# Varying a minibinder against a NifB/NifX family protein

How do you cover a greasy protein surface when charged side chains line its edges? That is the problem posed by this site on a NifB/NifX family molybdenum-iron cluster-binding protein from Psychromonas. Its aromatic and aliphatic groups favor burial, while its arginines need water or a polar partner.

Target sequence: MDSENNLQLQIAFATSSQTHLDQHFGSCQSLTIYSITPTGCKRLNSVEFPASQEGHNQQKIKARLDALAGCFAVYCLACGNPVRQQLLAQGTRVIIQPAGNLISELVEQIQNNWPGKVALRQQRQSNRKQDVDYFTQLAESEWEDSEWS

Starting minibinder, 67 residues with three helices: SAMAPFFNLSDPDEKDMYEIFFAHLVLGLSPEDFKDELMEVIKKDPSALARAKEKLRLMAAQLEREQ

Folding the sequences together gives this model.
């Protein structure tokens, strides 16, 4: 039996308000980390960074990378590609979202779309058709090309 | 879980594939990062592309059967 089929995810959010996803990664005032499961979530930590001059970019980025050790993903409004590659190298995926999202709503979306939990919900017919179409398109894509439909 | 028949999470390569699809489908991982992550897996194992496409087809078929 695969004991790891239900992931417990540490996911960070770039935020100043603690309620909204509202910061770019490289200049965020804090990273707030949640432990998320299909049935619950817990705020683990909020790592704050001093207001800083642009002249300390290397140290600022390193501090943020270090704060995300063990995180599956980080949500932010924007992240430059070199930093995104550094994060991926340590196992942290970057998820870009527009401003205006409540962190609580993003967590709820994660939980509602969790594999297995979708099978427990009666409203999943609409979401299931979208998933079927999406997986079918990925399976038929030419991955050697940069086009994805 | 419904995912277990398609992925053997004791196999590191299959766990990598599951996590990539989880991140893309569930978390909204960008298409650029999704493709980059898949290419790194494929570089380590050239047969991974065919296996990934087969897993996607099986997942789509299973979702259609579950009502």
């Amino acid at each position: 039996m695969d004991s790891e089929n239900n992931l417990q995810l540490q996911i960070a959010f770039a935020t100043s308000s603690q309620t909204h996803l509202d910061q770019h990664f490289g200049s965020c005032q804090s990273l707030t980390i949640y432990s998320i499961t299909p049935t619950g979530c817990k705020r683990l930590n909020s790592v704050e960074f001093p207001a800083s001059q642009e002249g300390h970019n290397q140290q600022k980025i390193k501090a943020r990378l270090d704060a995300l050790a063990g995180c599956f993903a980080v949500y932010c409004l924007a992240c430059g590609n070199p930093v995104r590659q550094q994060l991926l190298a340590q196992g942290t995926r970057v998820i870009i979202q527009p401003a205006g999202n409540l962190i609580s709503e993003l967590v709820e979306q994660i939980q509602n779309n969790w594999p297995g939990k979708v099978a427990l919900r009666q409203q999943r017919q609409s979401n299931r058709k979208q998933d079927v179409d999406y997986f079918t398109q990925l399976a038929e894509s030419e991955w050697e090309d940069s086009e994805w439909s | 879980s419904a995912m277990a028949p398609f992925f053997n999470l004791s196999d590191p390569d299959e766990k990598d594939m599951y996590e990539i699809f989880f991140a893309h489908l569930v978390l909204g991982l960008s298409p650029e990062d999704f493709k980059d992550e898949l290419m790194e897996v494929i570089k380590k194992d050239p047969s991974a592309l065919a296996r990934a496409k087969e897993k996607l087809r099986l997942m789509a078929a299973q979702l259609e059967r579950e009502q």

All structures and binding outcomes here come from a computer model judging predicted interfaces, not from measurements. Each design is built on and compared with the current lead, the best design up to that point.

## A23→M

What happens when a small alanine in the binder's first helix becomes methionine?

Prediction: The modelled interface deteriorates sharply. A23 rests against the target's F72 and R93, and with methionine there the binder cannot be placed reliably. The space probably fits little more than a methyl group.

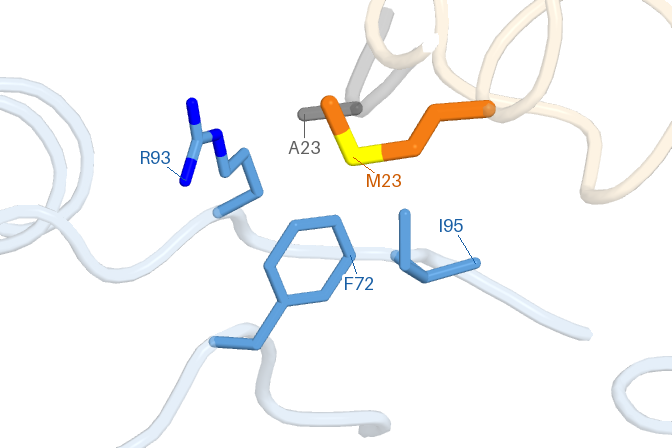
A23→M, with the old side chain in gray, the new one in orange, and target F72, R93 and I95 in blue. Throughout, dashed lines are the polar contacts of just the one model drawn; the discussion ignores those that don't recur across predictions.

## A60→G

How does glycine fare in the third helix?

Prediction: The design ranks far lower. A60 only grazes target V132, F135 and T136, yet removing its methyl group leaves no dependable binding pose. Glycine's flexibility may weaken the helix facing those residues.

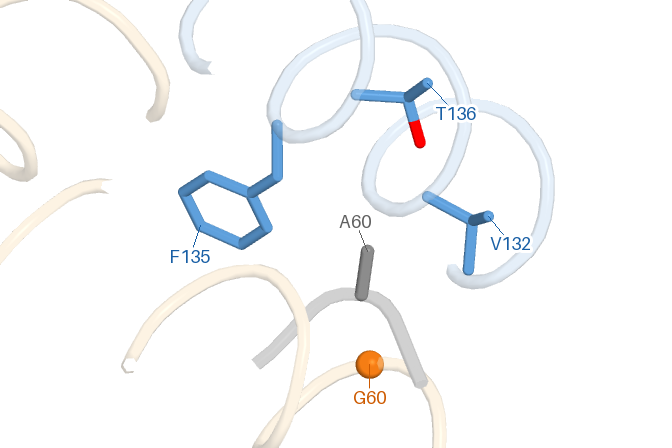
A60→G laid onto the earlier pose, beside target V132, F135 and T136.

## L38→K

What if a leucine in the second helix becomes lysine?

Prediction: This is expected to be very harmful. L38 lies against target W143, while the lysine variant has no convincing placement. A likely cause is the cost of burying a charge where leucine offers only hydrocarbon.

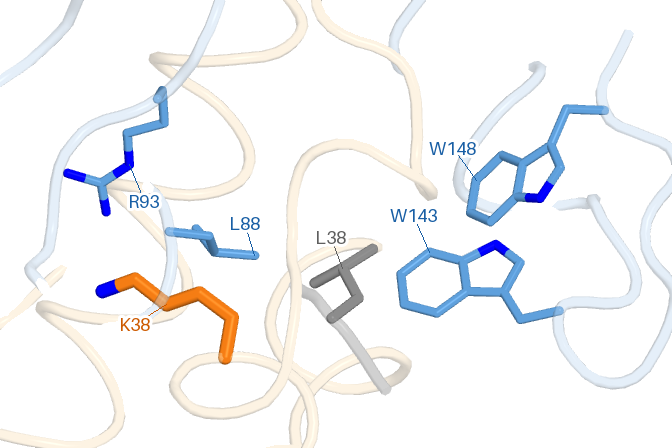
L38→K laid onto the earlier pose, with target L88, R93, W143 and W148.

## F22→I

How does isoleucine compare with phenylalanine in the first helix?

Prediction: It ranks lower. The F22 ring nestles among target L9, F72, W114 and P115, and without it the pose is uncertain. Isoleucine is also hydrophobic, but its shorter, branched shape probably cannot span this patch.

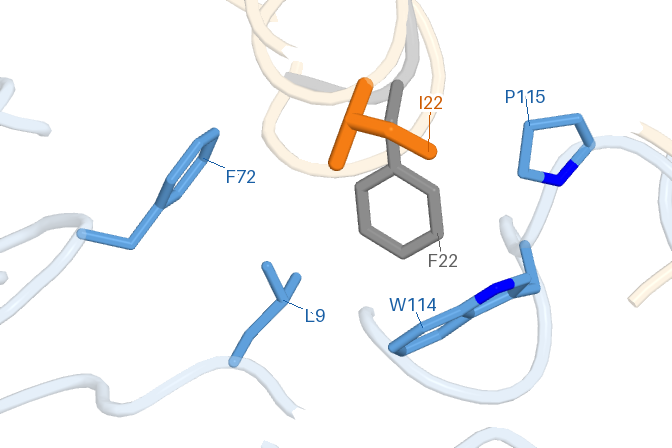
F22→I among target L9, F72, W114 and P115.

## D33→N

What does neutralizing an aspartate in the second helix do?

Prediction: The modelled interface improves greatly, making this the current lead. N33 still touches target R84 but gives up the salt bridge. Elsewhere, binder F21 and H24 meet target F135, and H24 hydrogen-bonds to target D131. The binder's L63 loses target D131, and its E66 loses a salt bridge to target R128. The local contacts do not explain so large a gain.

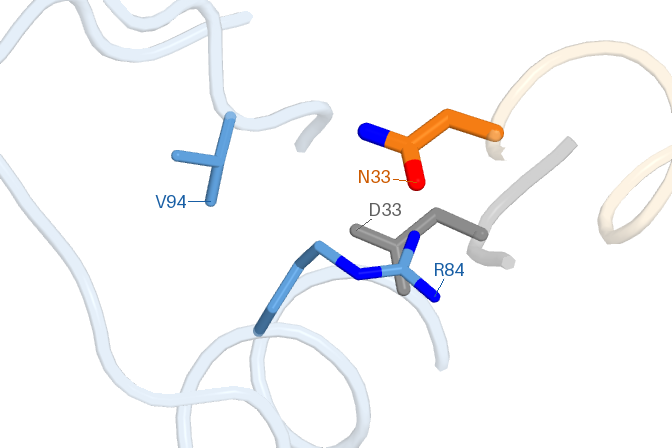
D33→N beside target R84 and V94.

## A23→W

What about tryptophan at binder position 23?

Prediction: The design falls far down the ranking. Alanine's fit against target F72 and R93 gives way to an unresolved pose. An indole can stack with either kind of side chain, but there seems to be no room for one here.

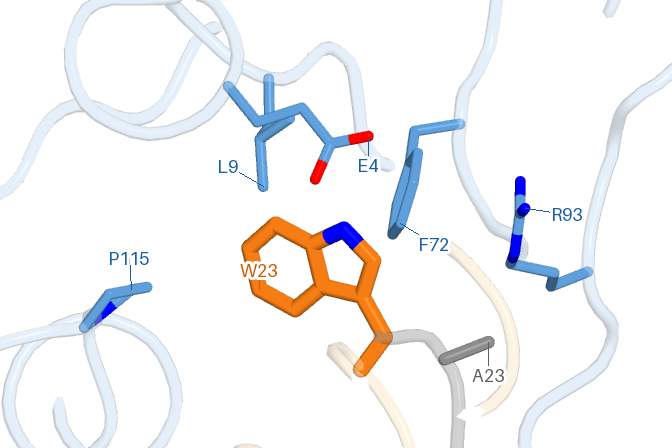
A23→W with target E4, L9, F72, R93 and P115.

## A2→L

What does leucine do in the binder's opening loop?

Prediction: The change looks helpful and is carried forward. Like alanine, L2 touches target P115, perhaps offering it more nonpolar surface. Distant contacts also move: binder K35 and M39 replace L38 and K53 against target W143, and binder L49 reaches target W148. The benefit may therefore not be local.

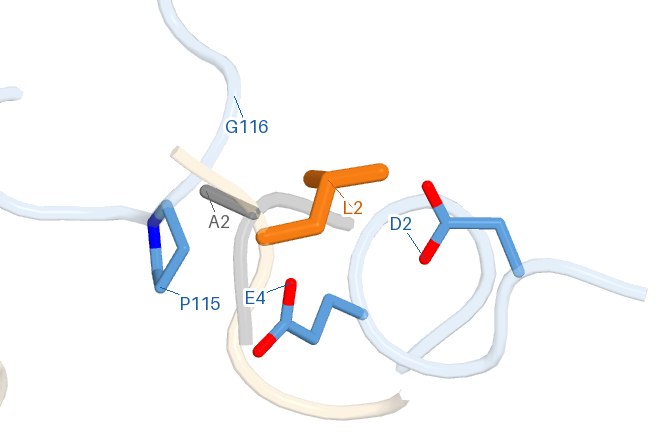
A2→L near target D2, E4, P115 and G116.

## E40→R

How does a charge reversal in the second helix play out?

Prediction: This design ranks higher and becomes the current lead. E40 has no stable target partner, whereas R40 hydrogen-bonds to target Q85 and lies against target L88. Those contacts apparently outweigh having the target's positive R84 nearby. Binder H24 also switches its hydrogen bond from target D131 to Y134.

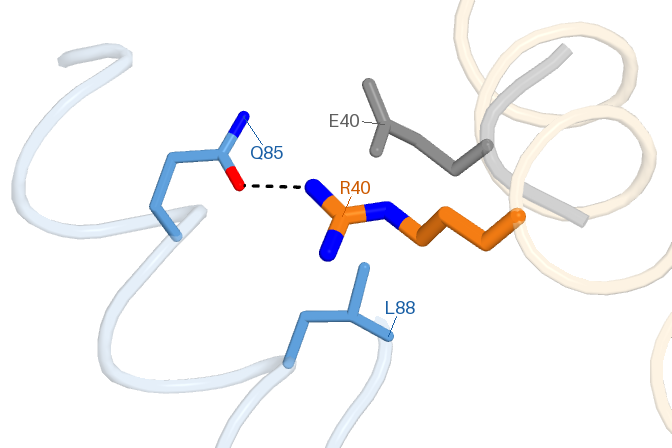
E40→R beside target Q85 and L88.

## P31→W

What if tryptophan replaces the proline early in the second helix?

Prediction: The modelled interface deteriorates. P31 brushes target Y134, while W31 settles against target L138. That new contact does not explain the decline, though proline may help shape the start of the helix.

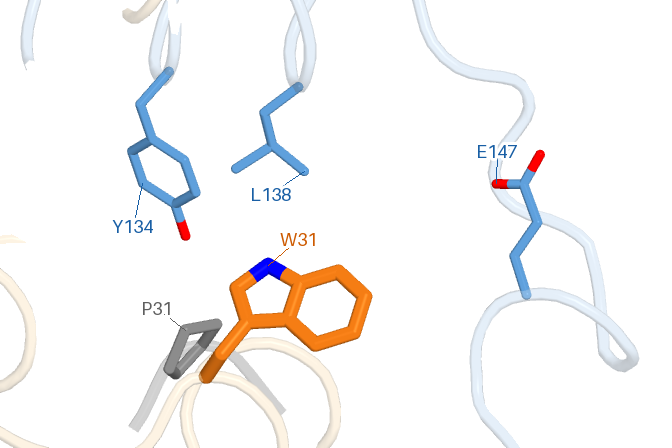
P31→W with target Y134, L138 and E147.

## A23→I

How does a branched side chain fare at binder position 23?

Prediction: Isoleucine ranks far lower. Where alanine tucks against target F72 and R93, this variant yields no trustworthy pose. With flexible, aromatic and branched replacements behaving alike, size is the likely problem.

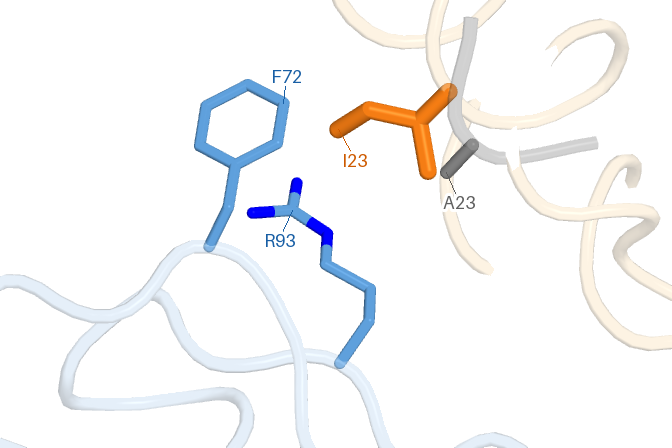
A23→I beside target F72 and R93.

## R57→N

What follows from swapping a third-helix arginine for asparagine?

Prediction: The change appears harmless but offers no gain, so it is not kept. Either residue only skims target A139, suggesting that the interface depends little on this side chain.

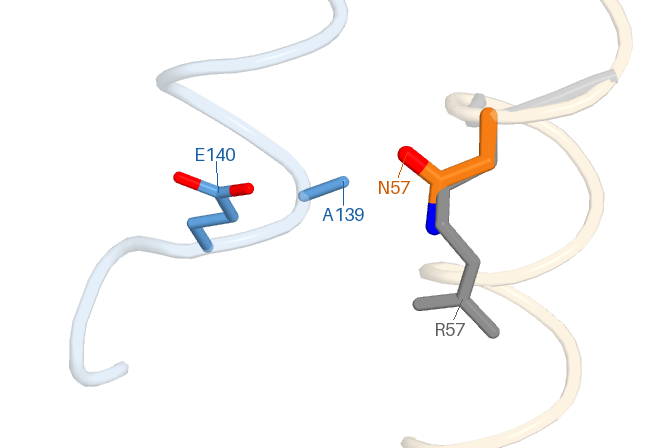
R57→N near target A139 and E140.

## L2→I/A23→F/F34→S

What happens when the opening loop and the first two helices change together?

Prediction: The modelled interface deteriorates badly, and no reliable pose emerges. In the current lead, L2 no longer has a lasting contact, A23 meets target F72 and R93, and binder F34 meets target L138. Crowding at position 23 would fit the earlier designs, but losing the F34 ring could also matter, and the effects cannot be separated.

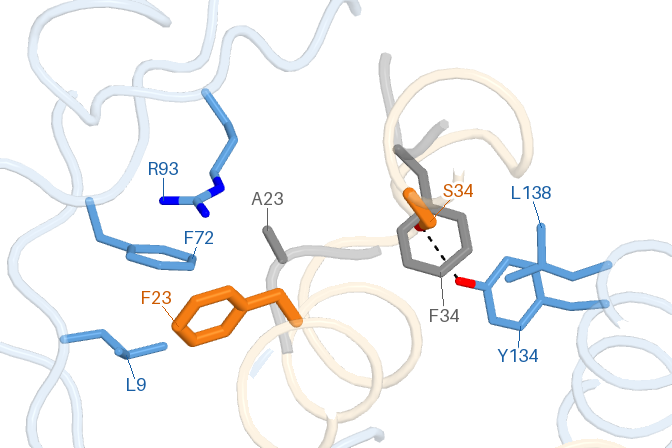
A23→F/F34→S with target L9, F72, R93, Y134 and L138.

## L27→Y

How does tyrosine compare with leucine at the end of the first helix?

Prediction: It is expected to be strongly harmful. L27 sits among target I11, F72, I95 and I110, and its backbone hydrogen-bonds to target Y75. Of those partners, tyrosine retains only F72 and I95, and the whole binder shifts. This hydrophobic hollow probably suits leucine better than a long ring with a polar tip.

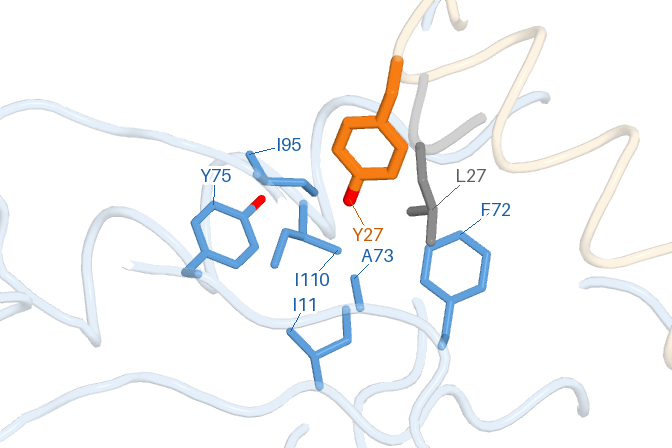
L27→Y among target I11, F72, A73, Y75, I95 and I110.

## D36→F

What if an acidic residue in the second helix turns aromatic?

Prediction: The design ranks about level, and D36 stays. Its salt bridge to target R84 is exchanged for phenylalanine's contact with target L88, while binder R40 is no longer close to that arginine's like charge. The gains and losses may roughly cancel.

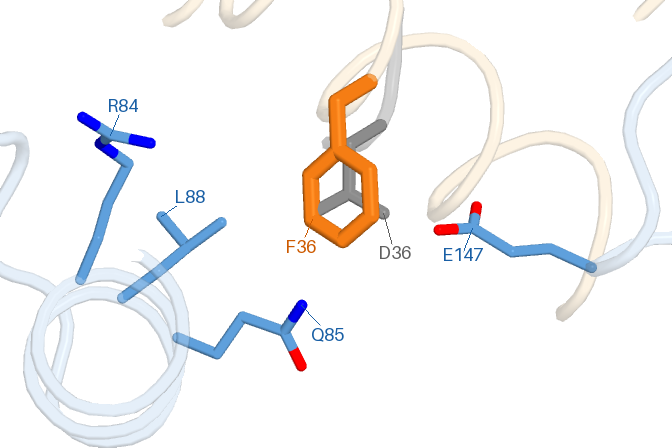
D36→F with target R84, Q85, L88 and E147.

## L2→N/A52→V/L56→F

How does a polar loop residue combine with two larger side chains in the third helix?

Prediction: The modelled interface improves, and all three changes enter the current lead. N2 touches target G116, where L2 has no regular partner. Position 52 makes no lasting target contact before or after. F56 keeps leucine's contacts with target L138, A139 and W143 and adds F135, although binder E19 loses its salt bridge to target R93. Fuller aromatic packing is a plausible contributor, but no single change can be credited.

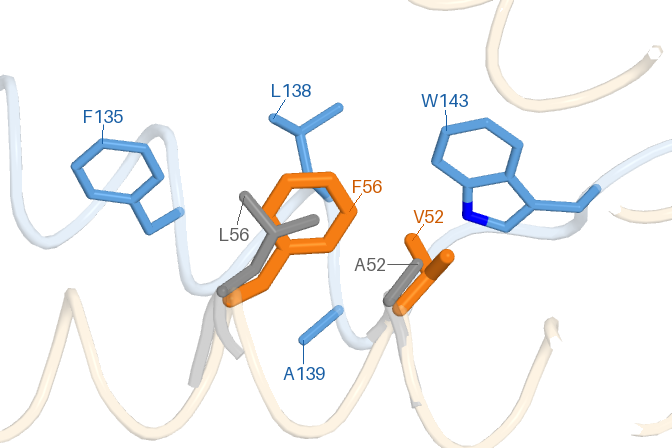
A52→V/L56→F with target F135, L138, A139 and W143.

## E19→V/F56→Q/Q67→H

What comes of changing the first helix, third helix and tail at once?

Prediction: The design ranks much lower. The binder moves, and Q56 loses the ring's contacts with target F135, L138, A139 and W143. V19 only grazes target F72, which E19 rests against, and H67 loses glutamine's contact with target R128. A polar amide probably suits the hydrophobic patch poorly, though any of the changes could contribute.

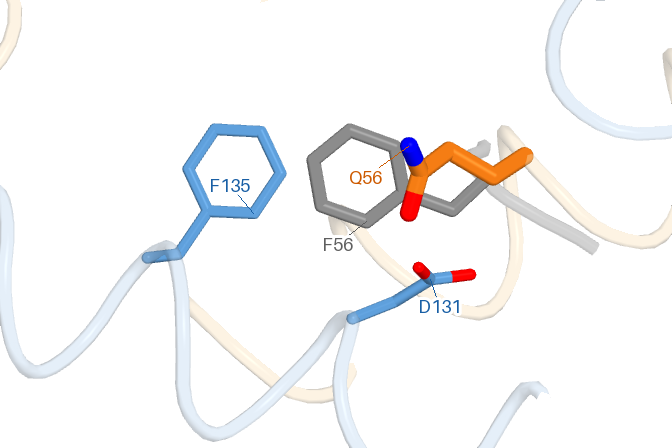
F56→Q with the old binder laid onto the new pose, near target D131 and F135.

## S10→Y

What does tyrosine do at a binder loop position outside the interface?

Prediction: The change comes out as harmful. Neither residue contacts the target consistently, so the cause may be indirect. Binder N2 and M3 lose their contacts with target G116 and P115, while binder F7 moves onto that proline, suggesting a rearranged loop.

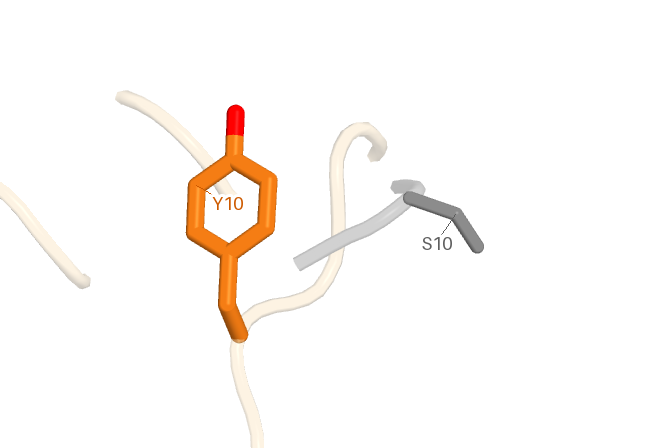
S10→Y with the old binder laid onto the new pose and no target residue close enough to draw.

## N33→D

What happens when binder position 33 returns to aspartate?

Prediction: The modelled interface is about as good as before, and N33 is retained. D33 restores the salt bridge to target R84, and binder S1 gains a backbone hydrogen bond with target G116. Asparagine's earlier advantage therefore seems to depend on the surrounding sequence.

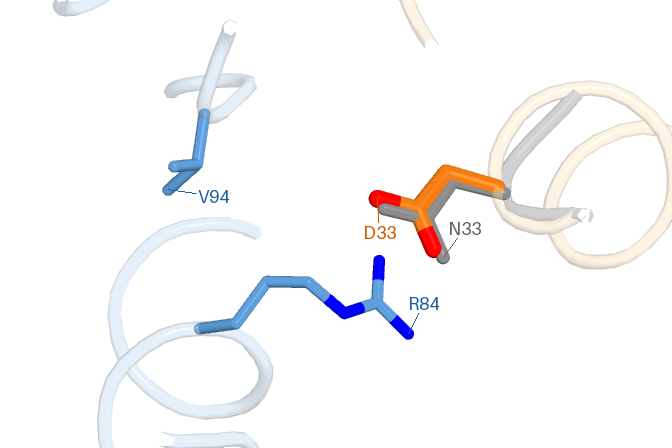
N33→D beside target R84 and V94.

## A2→N/D33→N/E40→R/A52→V/L56→F

The best design overall carries these five changes from the start. It ranks far higher than the starting binder, and its interface is predicted with confidence.

Final sequence: SNMAPFFNLSDPDEKDMYEIFFAHLVLGLSPENFKDELMRVIKKDPSALARVKEKFRLMAAQLEREQ

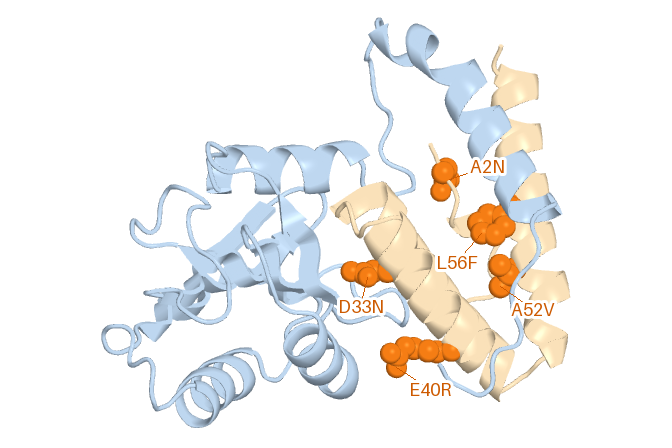
The final complex, with the target in pale blue, the binder in pale orange, and side chains that differ from the start as orange spheres.

## What this target wants from a binder

The predictions favor a closely fitted hydrophobic face on the first helix: an aromatic F22 against target L9, F72, W114 and P115, a small A23 against target F72 and R93, and an aliphatic L27 against target I11, I95 and I110.

They also favor nonpolar cover for the target's F135, L138, A139 and W143. Binder L38 and F56 help supply it, although phenylalanine ranks above leucine only as part of a combined change. At the polar edge, binder R40 is favored, reaching target Q85 and L88. Salt bridges to target R84 appear optional, and the final design accepts asparagine or aspartate at position 33.

The model argues against bulk at binder position 23, isoleucine at 22, tyrosine at 27, lysine at 38 and, less certainly, a polar residue at 56. Even positions with little or no target contact deserve care, since the binder's S10, P31 and A60 all rank above the replacements tried.